# Editing a nanobody against a Colwelliaceae DUF2019 protein

The target was a DUF2019 domain-containing protein from Colwelliaceae.

Target sequence, possibly one domain of the protein: MDDFIELADLHTATDYADKNSVKNANVVADKMSEIVNSLNSSTEVEKYLSLLTHPNAGSWVAFLLADLSTISKKQKDLCIKKVKSIADGDDVNSFGAQMWLSERGF

Starting nanobody (VHH), numbered sequentially along the chain: QVKLEESGGGLVQAGGSLRLSCAASGRTSIIKAMGWFRQTPGKERELVAAILMRLPVIHYADSVKGRFTISRDNAKSTVYLQMNSLKPEDTAVYYCAAWRSSLRLEYWGPGTQVTVSS

Structure prediction before any mutation:
């Protein structure tokens, strides 16, 4: 879980003016996706859901756990609520959240 | 691969208008959204406006709402930024960008200079 938080922190440092930084941001996003997709117990999933309120990791937890087939509807609804909160903002993450919601019909 | 190419930049007086275009070429069917960022020297690129290619979802930065309009022409794989009521603080290099997915902002154009004189 500490590795996931470090990856989320690294992603926030992306310099969109630098093509290499953008490539690295996508690699970091892939690694976070791999970590979440490898979760294989309800105890590990609950541990990651506790990060929904984390300043940098909360958005990634919401995006990634909402797509897991193993989370409950209640847990998924918490993730979607977080994504909607991000979508109401005014930055690149807000547009990504709006797109995420639109792709899923929310 | 996807390539993006901006056009329409230039010098304009404050209060004036410019229309930027960004043409996408290559495998354009994989593009989910396109948009415009801008950058002034010594500052990070900031999102100006973005549009989904297949749904009517548009986002504007607060600093440009009511003055700038993003639109698309899917037949030409092109997005436009109509910039009205330009201010000196709108002076920047404007970059077209494209998202492959909600979590992957991946493609960038080389940029076009917009200069707004007072």
């Amino acid at each position: 879980m500490d590795d996931f938080i470090e990856l989320a922190d690294l992603h926030t440092a992306t310099d969109y003016a630098d093509k290499n930084s953008v490539k690295n941001a996508n690699v970091v996003a892939d690694k976070m996706s791999e970590i979440v997709n490898s979760l294989n117990s309800s105890t590990e999933v609950e541990k990651y859901l506790s990060l929904l309120t984390h300043p940098n990791a909360g958005s990634w937890v919401a995006f990634l756990l909402a797509d897991l087939s193993t989370i409950s509807k209640k847990q998924k609804d918490l993730c979607i609520k977080k994504v909607k909160s991000i979508a109401d903002g005014d930055d690149v993450n807000s547009f990504g959240a709006q797109m995420w919601l639109s792709e899923r019909g929310f | 691969q996807v390539k993006l190419e901006e056009s329409g930049g230039g010098l304009v007086q404050a209060g004036g208008s410019l229309r930027l275009s960004c043409a996408a070429s290559g495998r354009t069917s994989i593009i989910k959204a396109m948009g415009w960022f801008r950058q002034t020297p010594g500052k990070e690129r900031e999102l100006v406006a973005a549009i989904l290619m297949r749904l009517p979802v548009i986002h504007y930065a607060d600093s440009v709402k009511g003055r700038f309009t993003i639109s698309r022409d899917n037949a030409k794989s092109t997005v436009y930024l109509q910039m009205n009521s330009l201010k000196p603080e709108d002076t920047a290099v404007y970059y077209c960008a494209a998202w492959r997915s909600s979590l992957r902002l991946e493609y960038w154009g080389p940029g076009t200079q917009v200069t707004v004189s007072s």

All structures and outcomes described here were computed predictions, and none was measured in an experiment.

## Methionine in place of Trp99

Methionine in place of Trp99, in the binder's CDR3, was expected to reduce affinity sharply relative to the starting design, the first incumbent. The tryptophan had rested against the target's Phe95 and Met99, whereas the variant could not be placed reliably on the target. A thin, flexible side chain probably could not replace the broad face of the indole ring.

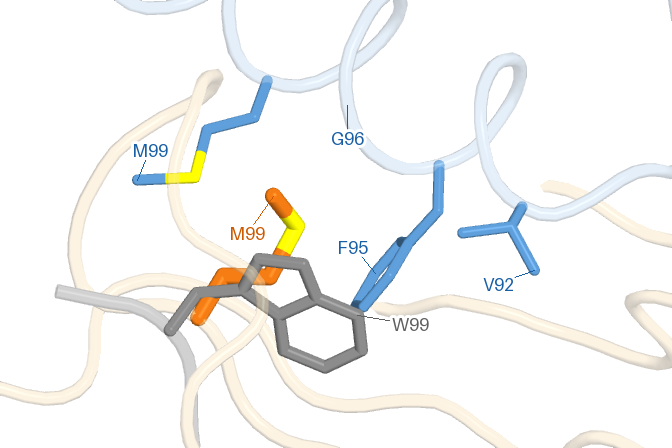
Methionine (orange) in place of the binder's Trp99 (gray), with target Val92, Phe95, Gly96 and Met99 in blue. In every panel, a dashed line is a polar contact in that particular model; only those that persist from model to model count as bonds in the text.

## Leucine in place of Trp99

Leucine in place of Trp99 also gave a much poorer predicted binder. No dependable arrangement emerged to show what became of the contacts with target Phe95 and Met99. Together with the methionine result, this suggested that hydrophobicity alone was insufficient, and that the size or flatness of the ring mattered. Trp99 stayed.

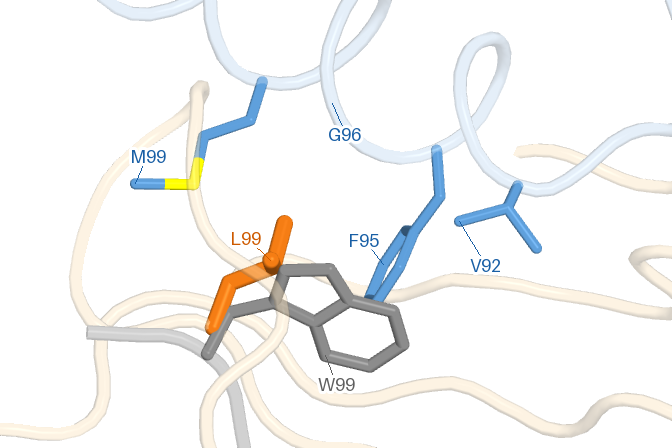
Leucine in place of the binder's Trp99, with target Val92, Phe95, Gly96 and Met99.

## Phenylalanine in place of Leu105

Further along CDR3, phenylalanine in place of Leu105 was computed to be unfavorable and was not kept. The leucine had lain against target Tyr16. Two aromatic rings can pair well, but this variant's binding geometry was uncertain, so a poor fit of the larger, stiffer side chain remained only a guess.

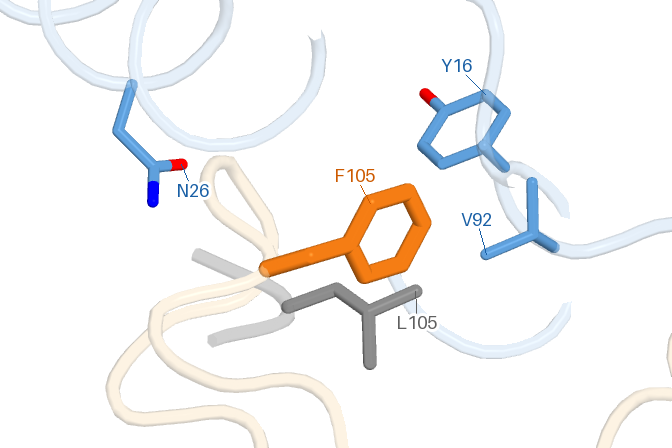
Phenylalanine in place of the binder's Leu105, with target Tyr16, Asn26 and Val92.

## Isoleucine in place of Ser102

Isoleucine in place of Ser102, in the binder's CDR3, was predicted to be severely damaging. The serine had sat against the target's Met99 and Trp100, and with isoleucine there was no credible bound structure. Although those neighbors were hydrophobic, the space beside them may have been too tight for a bulky, branched residue. The incumbent stood.

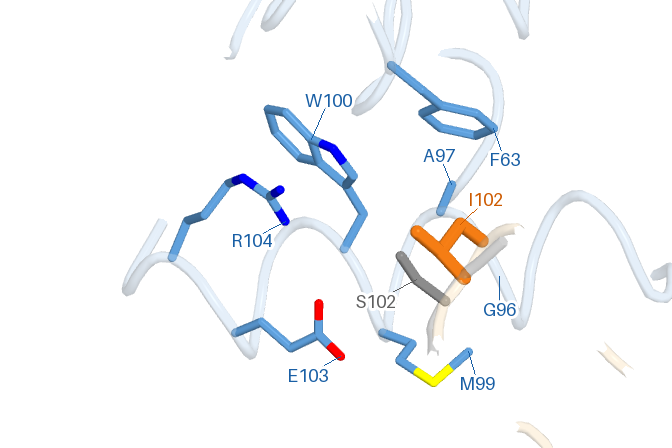
Isoleucine in place of the binder's Ser102, with target residues including Phe63, Gly96, Met99 and Trp100.

## Leucine in place of Ala50

In CDR2, leucine in place of Ala50 was expected to hurt considerably and was discarded. The alanine's methyl group had touched target Phe95. The variant had no well-defined position on the target, perhaps because the longer side chain took up room that the phenyl ring needed.

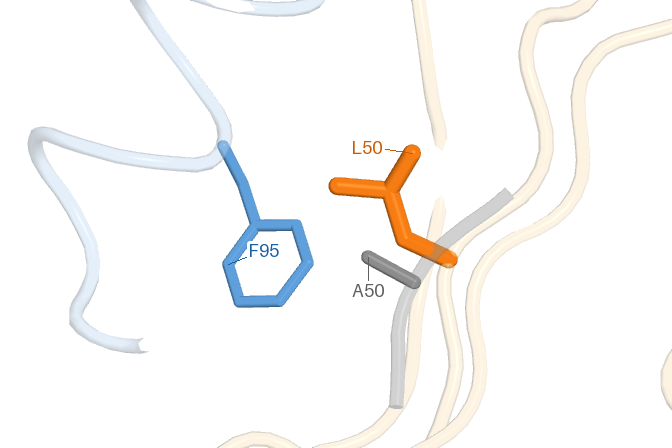
Leucine in place of the binder's Ala50, with target Phe95.

## Tyrosine in place of Ala50

Tyrosine in place of Ala50 was likewise computed to be highly unfavorable. An aromatic ring might in principle stack on target Phe95, but no trustworthy complex was obtained. With both an aliphatic and an aromatic replacement faring badly, size seemed the likeliest problem, and the alanine remained.

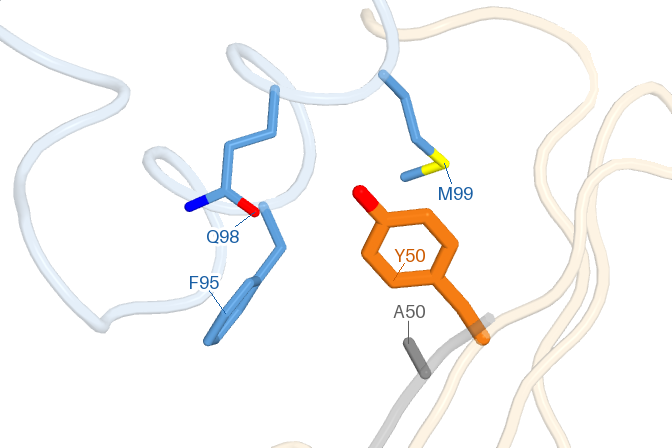
Tyrosine in place of the binder's Ala50, with target Phe95, Gln98 and Met99.

## Alanine in place of Ser102

Alanine in place of the binder's Ser102 was expected to enhance affinity, and this variant became the incumbent. Where serine had met target Met99 and Trp100, alanine nestled against Phe63, Gly96 and Trp100. A small side chain without a hydroxyl plausibly suited this nonpolar recess, which would also fit the poor result with the larger isoleucine.

Elsewhere, the binder's Trp99 gained contact with target Val92, and its Glu106 replaced its Arg104 against target Asn26. Binder Asp62 lost a backbone hydrogen bond to target Asp90, and binder Leu105 came away from target Tyr16.

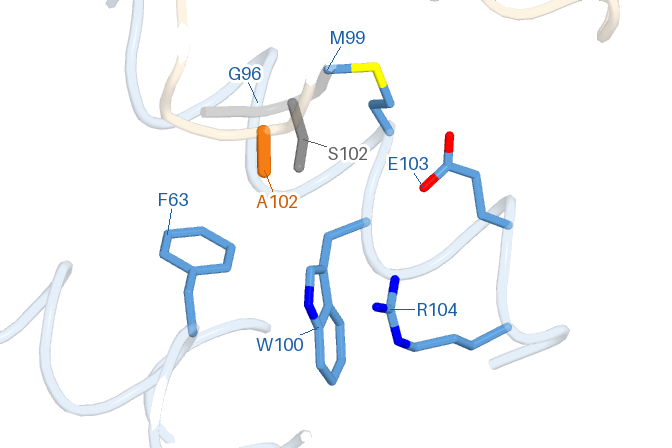
Alanine in place of the binder's Ser102, with target residues including Phe63, Gly96, Met99 and Trp100.

## Serine in place of Leu52

Serine in place of Leu52, in CDR2, was predicted to be advantageous and was carried forward alongside Ala102. The leucine had pressed on target Phe95 and Met99, which the serine only grazed. Nearby binder residues took up that surface: Ala33 reached target Met99, and Val57 reached target Phe95 and Gln98, although Ala102 lost touch with target Phe63. Removing bulk may have let these neighbors settle closer, outweighing the loss of a direct hydrophobic contact.

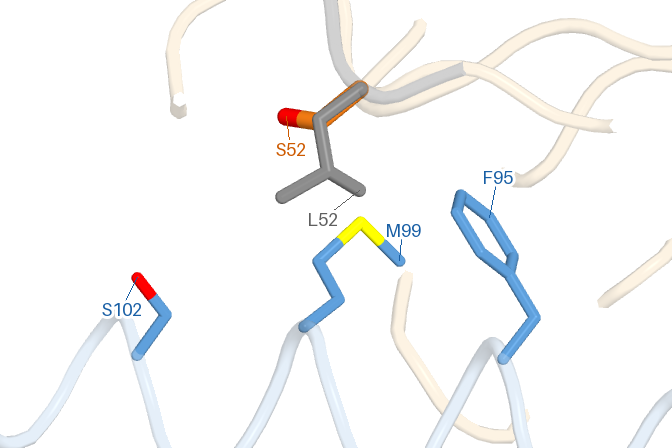
Serine in place of the binder's Leu52, with target Phe95, Met99 and Ser102.

## Arginine in place of Lys32

Arginine in place of Lys32, in CDR1, was predicted to be tolerated, with no clear gain or loss. Both side chains made only glancing contact with target Met99. Exchanging one long, positively charged residue for another apparently changed little, and the incumbent kept its lysine.

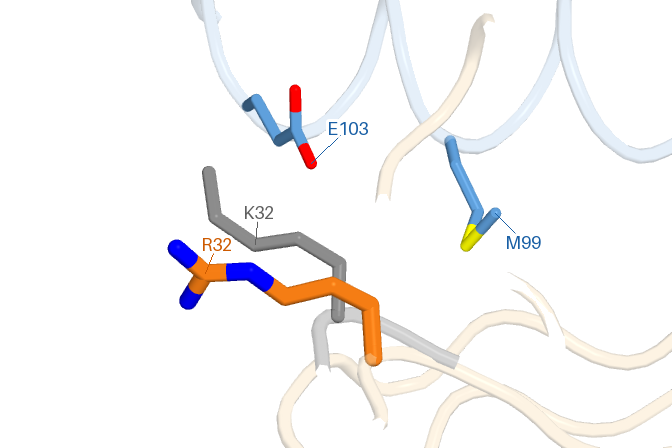
Arginine in place of the binder's Lys32, with target Met99 and Glu103.

## Tryptophan in place of Arg104

A poorer predicted binder resulted from tryptophan in place of Arg104 in CDR3. The arginine had leaned on target Ala29 and formed a salt bridge with target Asp30. Tryptophan kept the Ala29 contact and added target Trp60, while binder Glu106 gained a backbone hydrogen bond to target Asn26, but the salt bridge was gone. The charge pair seemed to be worth more than these additions, and arginine was retained.

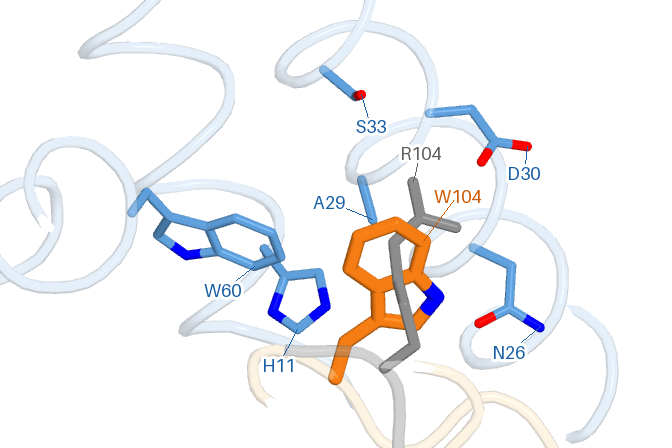
Tryptophan in place of the binder's Arg104, with target residues including Asn26, Ala29, Asp30 and Trp60.

## Leucine in place of Ala33

Leucine in place of Ala33, in CDR1, was expected to reduce affinity greatly and was dropped. In the incumbent, the alanine fitted against target Phe95 and Met99. The variant yielded no reliable structure of the complex, so crowding of this patch, as suspected at binder position 50, could only be inferred.

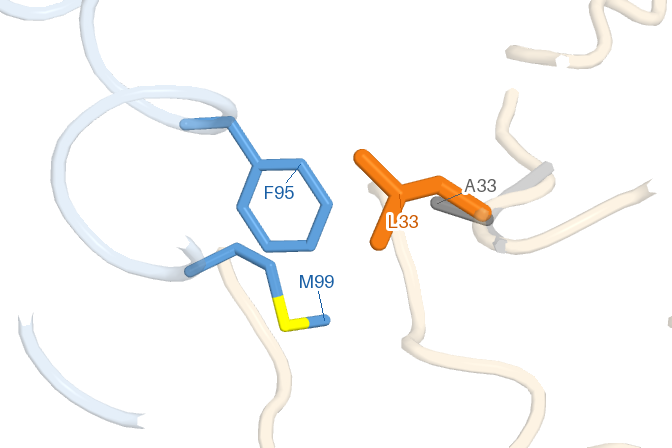
Leucine in place of the binder's Ala33, with target Phe95 and Met99.

## Valine in place of Leu55

Valine in place of Leu55, in CDR2, was computed to be strongly favorable and joined Ser52 and Ala102 in the incumbent. Leucine had contacted only Glu103 on the target, whereas valine lay against the target's Met99, Ser102 and Glu103. The shorter, beta-branched side chain may have allowed the loop to sit more snugly along this helix.

More distant contacts changed too. Binder Leu47 took over from Phe37 against target Val92, binder Ala102 regained target Phe63, and binder Leu103 reached target Ser59. Some of the benefit may therefore have come from a reseating of the whole nanobody.

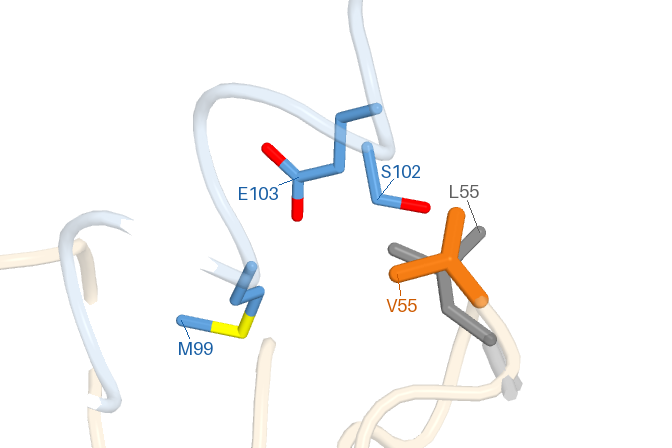
Valine in place of the binder's Leu55, with target Met99, Ser102 and Glu103.

## Leucine in place of Ile51

Leucine in place of Ile51, also in CDR2, was expected to hurt and was not adopted. Either residue scarcely reached target Phe95, so the local contacts did not explain the result. Further away, binder Arg45 parted from target Ala17, binder Trp108 parted from target Val22, and binder Arg104 lost a hydrogen bond to the backbone of target Asn26. The binder's Glu106 also came close to the similarly charged target Asp30. The effect was possibly indirect, through the way position 51 supported the binding face.

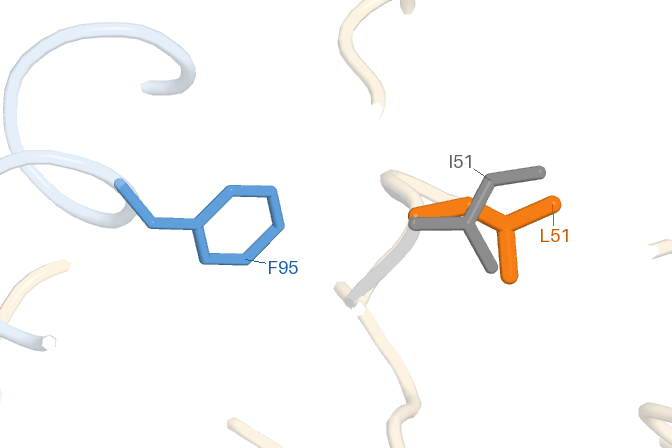
Leucine in place of the binder's Ile51, with target Phe95.

## Histidine in place of Ala33

With histidine in place of Ala33, the variant was a far poorer predicted binder than the incumbent, which stood. Histidine kept alanine's contact with target Met99 but gave up Phe95, instead touching and hydrogen bonding to target Glu103. Binder Ala102 gained contact with target Met99 and a backbone hydrogen bond to Glu103.

Meanwhile, binder Lys32 lost its salt bridge to that glutamate, and both Lys32 and Ser52 came off target Met99. As with leucine here, extra bulk probably disturbed a close fit, and the new hydrogen bonds did not appear to compensate.

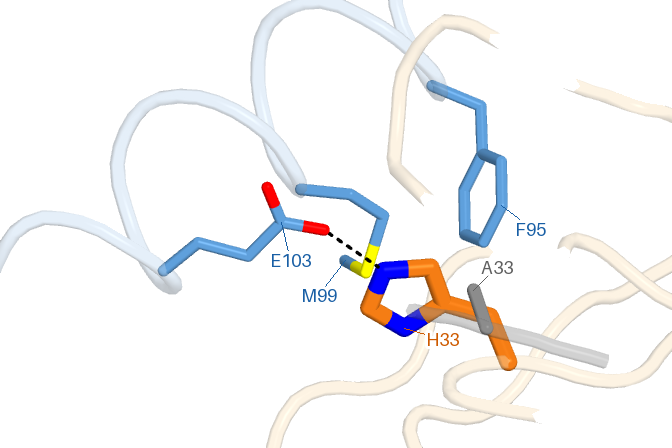
Histidine in place of the binder's Ala33, with target Phe95, Met99 and Glu103.

## Glycine in place of Ser101

Glycine in place of Ser101, in CDR3, was computed to be roughly neutral, so the serine stayed. Neither residue did more than brush target Met99. Binder Arg45 lost contact with target Ala17, and binder Arg104 lost its hydrogen bond to the backbone of target Asn26, suggesting that these particular interactions were dispensable.

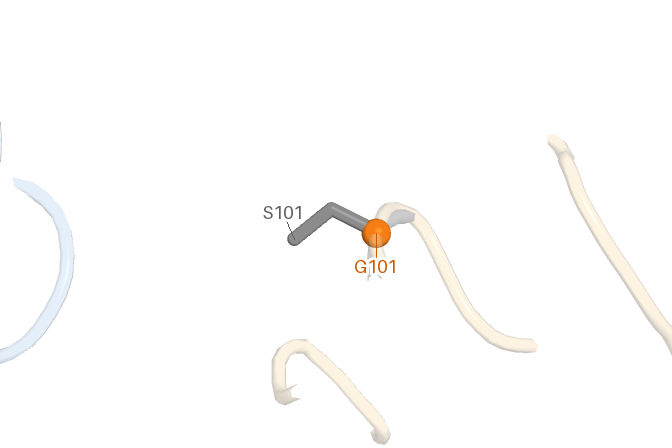
Glycine in place of the binder's Ser101, with no target residue near enough to be drawn.

## Glutamate in place of Leu105

Glutamate in place of Leu105 was predicted to be very damaging and was rejected. In the incumbent, this CDR3 leucine once again rested on target Tyr16, which glutamate hardly reached. The binder's Arg45, Leu47 and Val55 also lost their respective contacts with target Ala17, Val92 and Met99. A carboxylate is costly to shield from water, and it probably made a poor partner for the aromatic surface.

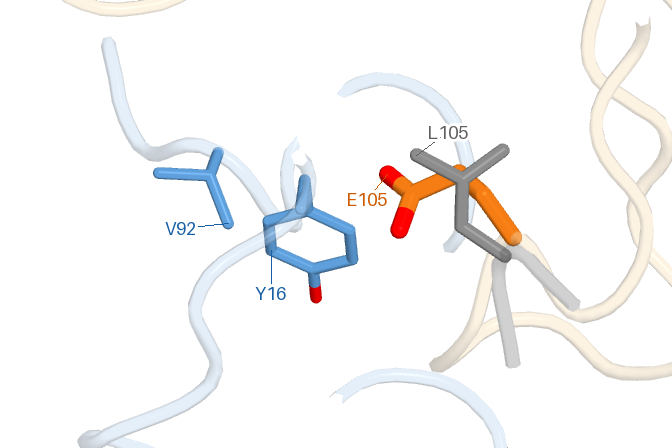
Glutamate in place of the binder's Leu105, with target Tyr16 and Val92.

## The final design

The best design combined serine in place of Leu52, valine in place of Leu55 and alanine in place of Ser102. It was a far better predicted binder than the starting nanobody, and its interface was modelled with confidence.

Final sequence: QVKLEESGGGLVQAGGSLRLSCAASGRTSIIKAMGWFRQTPGKERELVAAISMRVPVIHYADSVKGRFTISRDNAKSTVYLQMNSLKPEDTAVYYCAAWRSALRLEYWGPGTQVTVSS

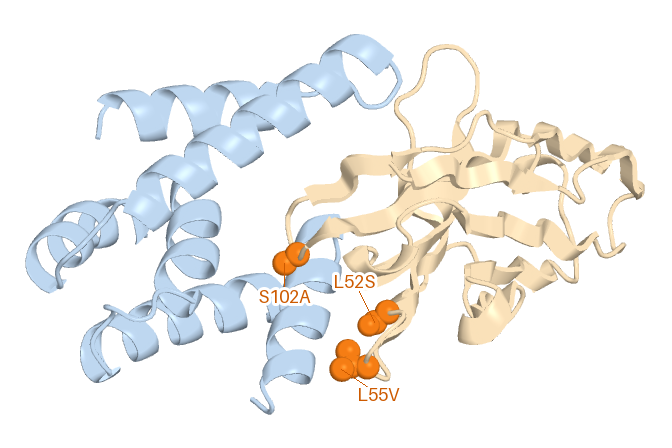
The whole final complex, with the target in pale blue, the binder in pale orange and the side chains of binder Ser52, Val55 and Ala102 as orange spheres.

## What the predictions favored

The predictions favored a close fit around the target helix bearing Phe95 and Met99. On the binder, this meant a large aromatic at Trp99, small side chains at Ala33, Ala50 and Ser52, and a compact hydrophobic residue at Val55, with Val57 and His59 also covering target Phe95. Small, nonpolar Ala102 suited the recess by target Phe63, Gly96 and Trp100, while neighboring binder Leu103 lay against target Trp60 and Phe63.

Around target Tyr16, the binder supplied Leu105, where leucine was preferred to an aromatic or acidic residue, together with framework Arg45 and Trp108. A positive charge was favored at binder Arg104, opposite target Asp30, and binder Lys32 paired with target Glu103 in the final model.

The edits to avoid were those that added bulk at binder positions 33, 50 or 102, shrank Trp99, removed the charge of Arg104 or put a negative charge at 105. Even conservative leucine in place of Ile51 carried a predicted cost. Every predicted improvement came from a smaller side chain beside the target's Phe95–Met99 helix, with the binder's Trp99 left in place.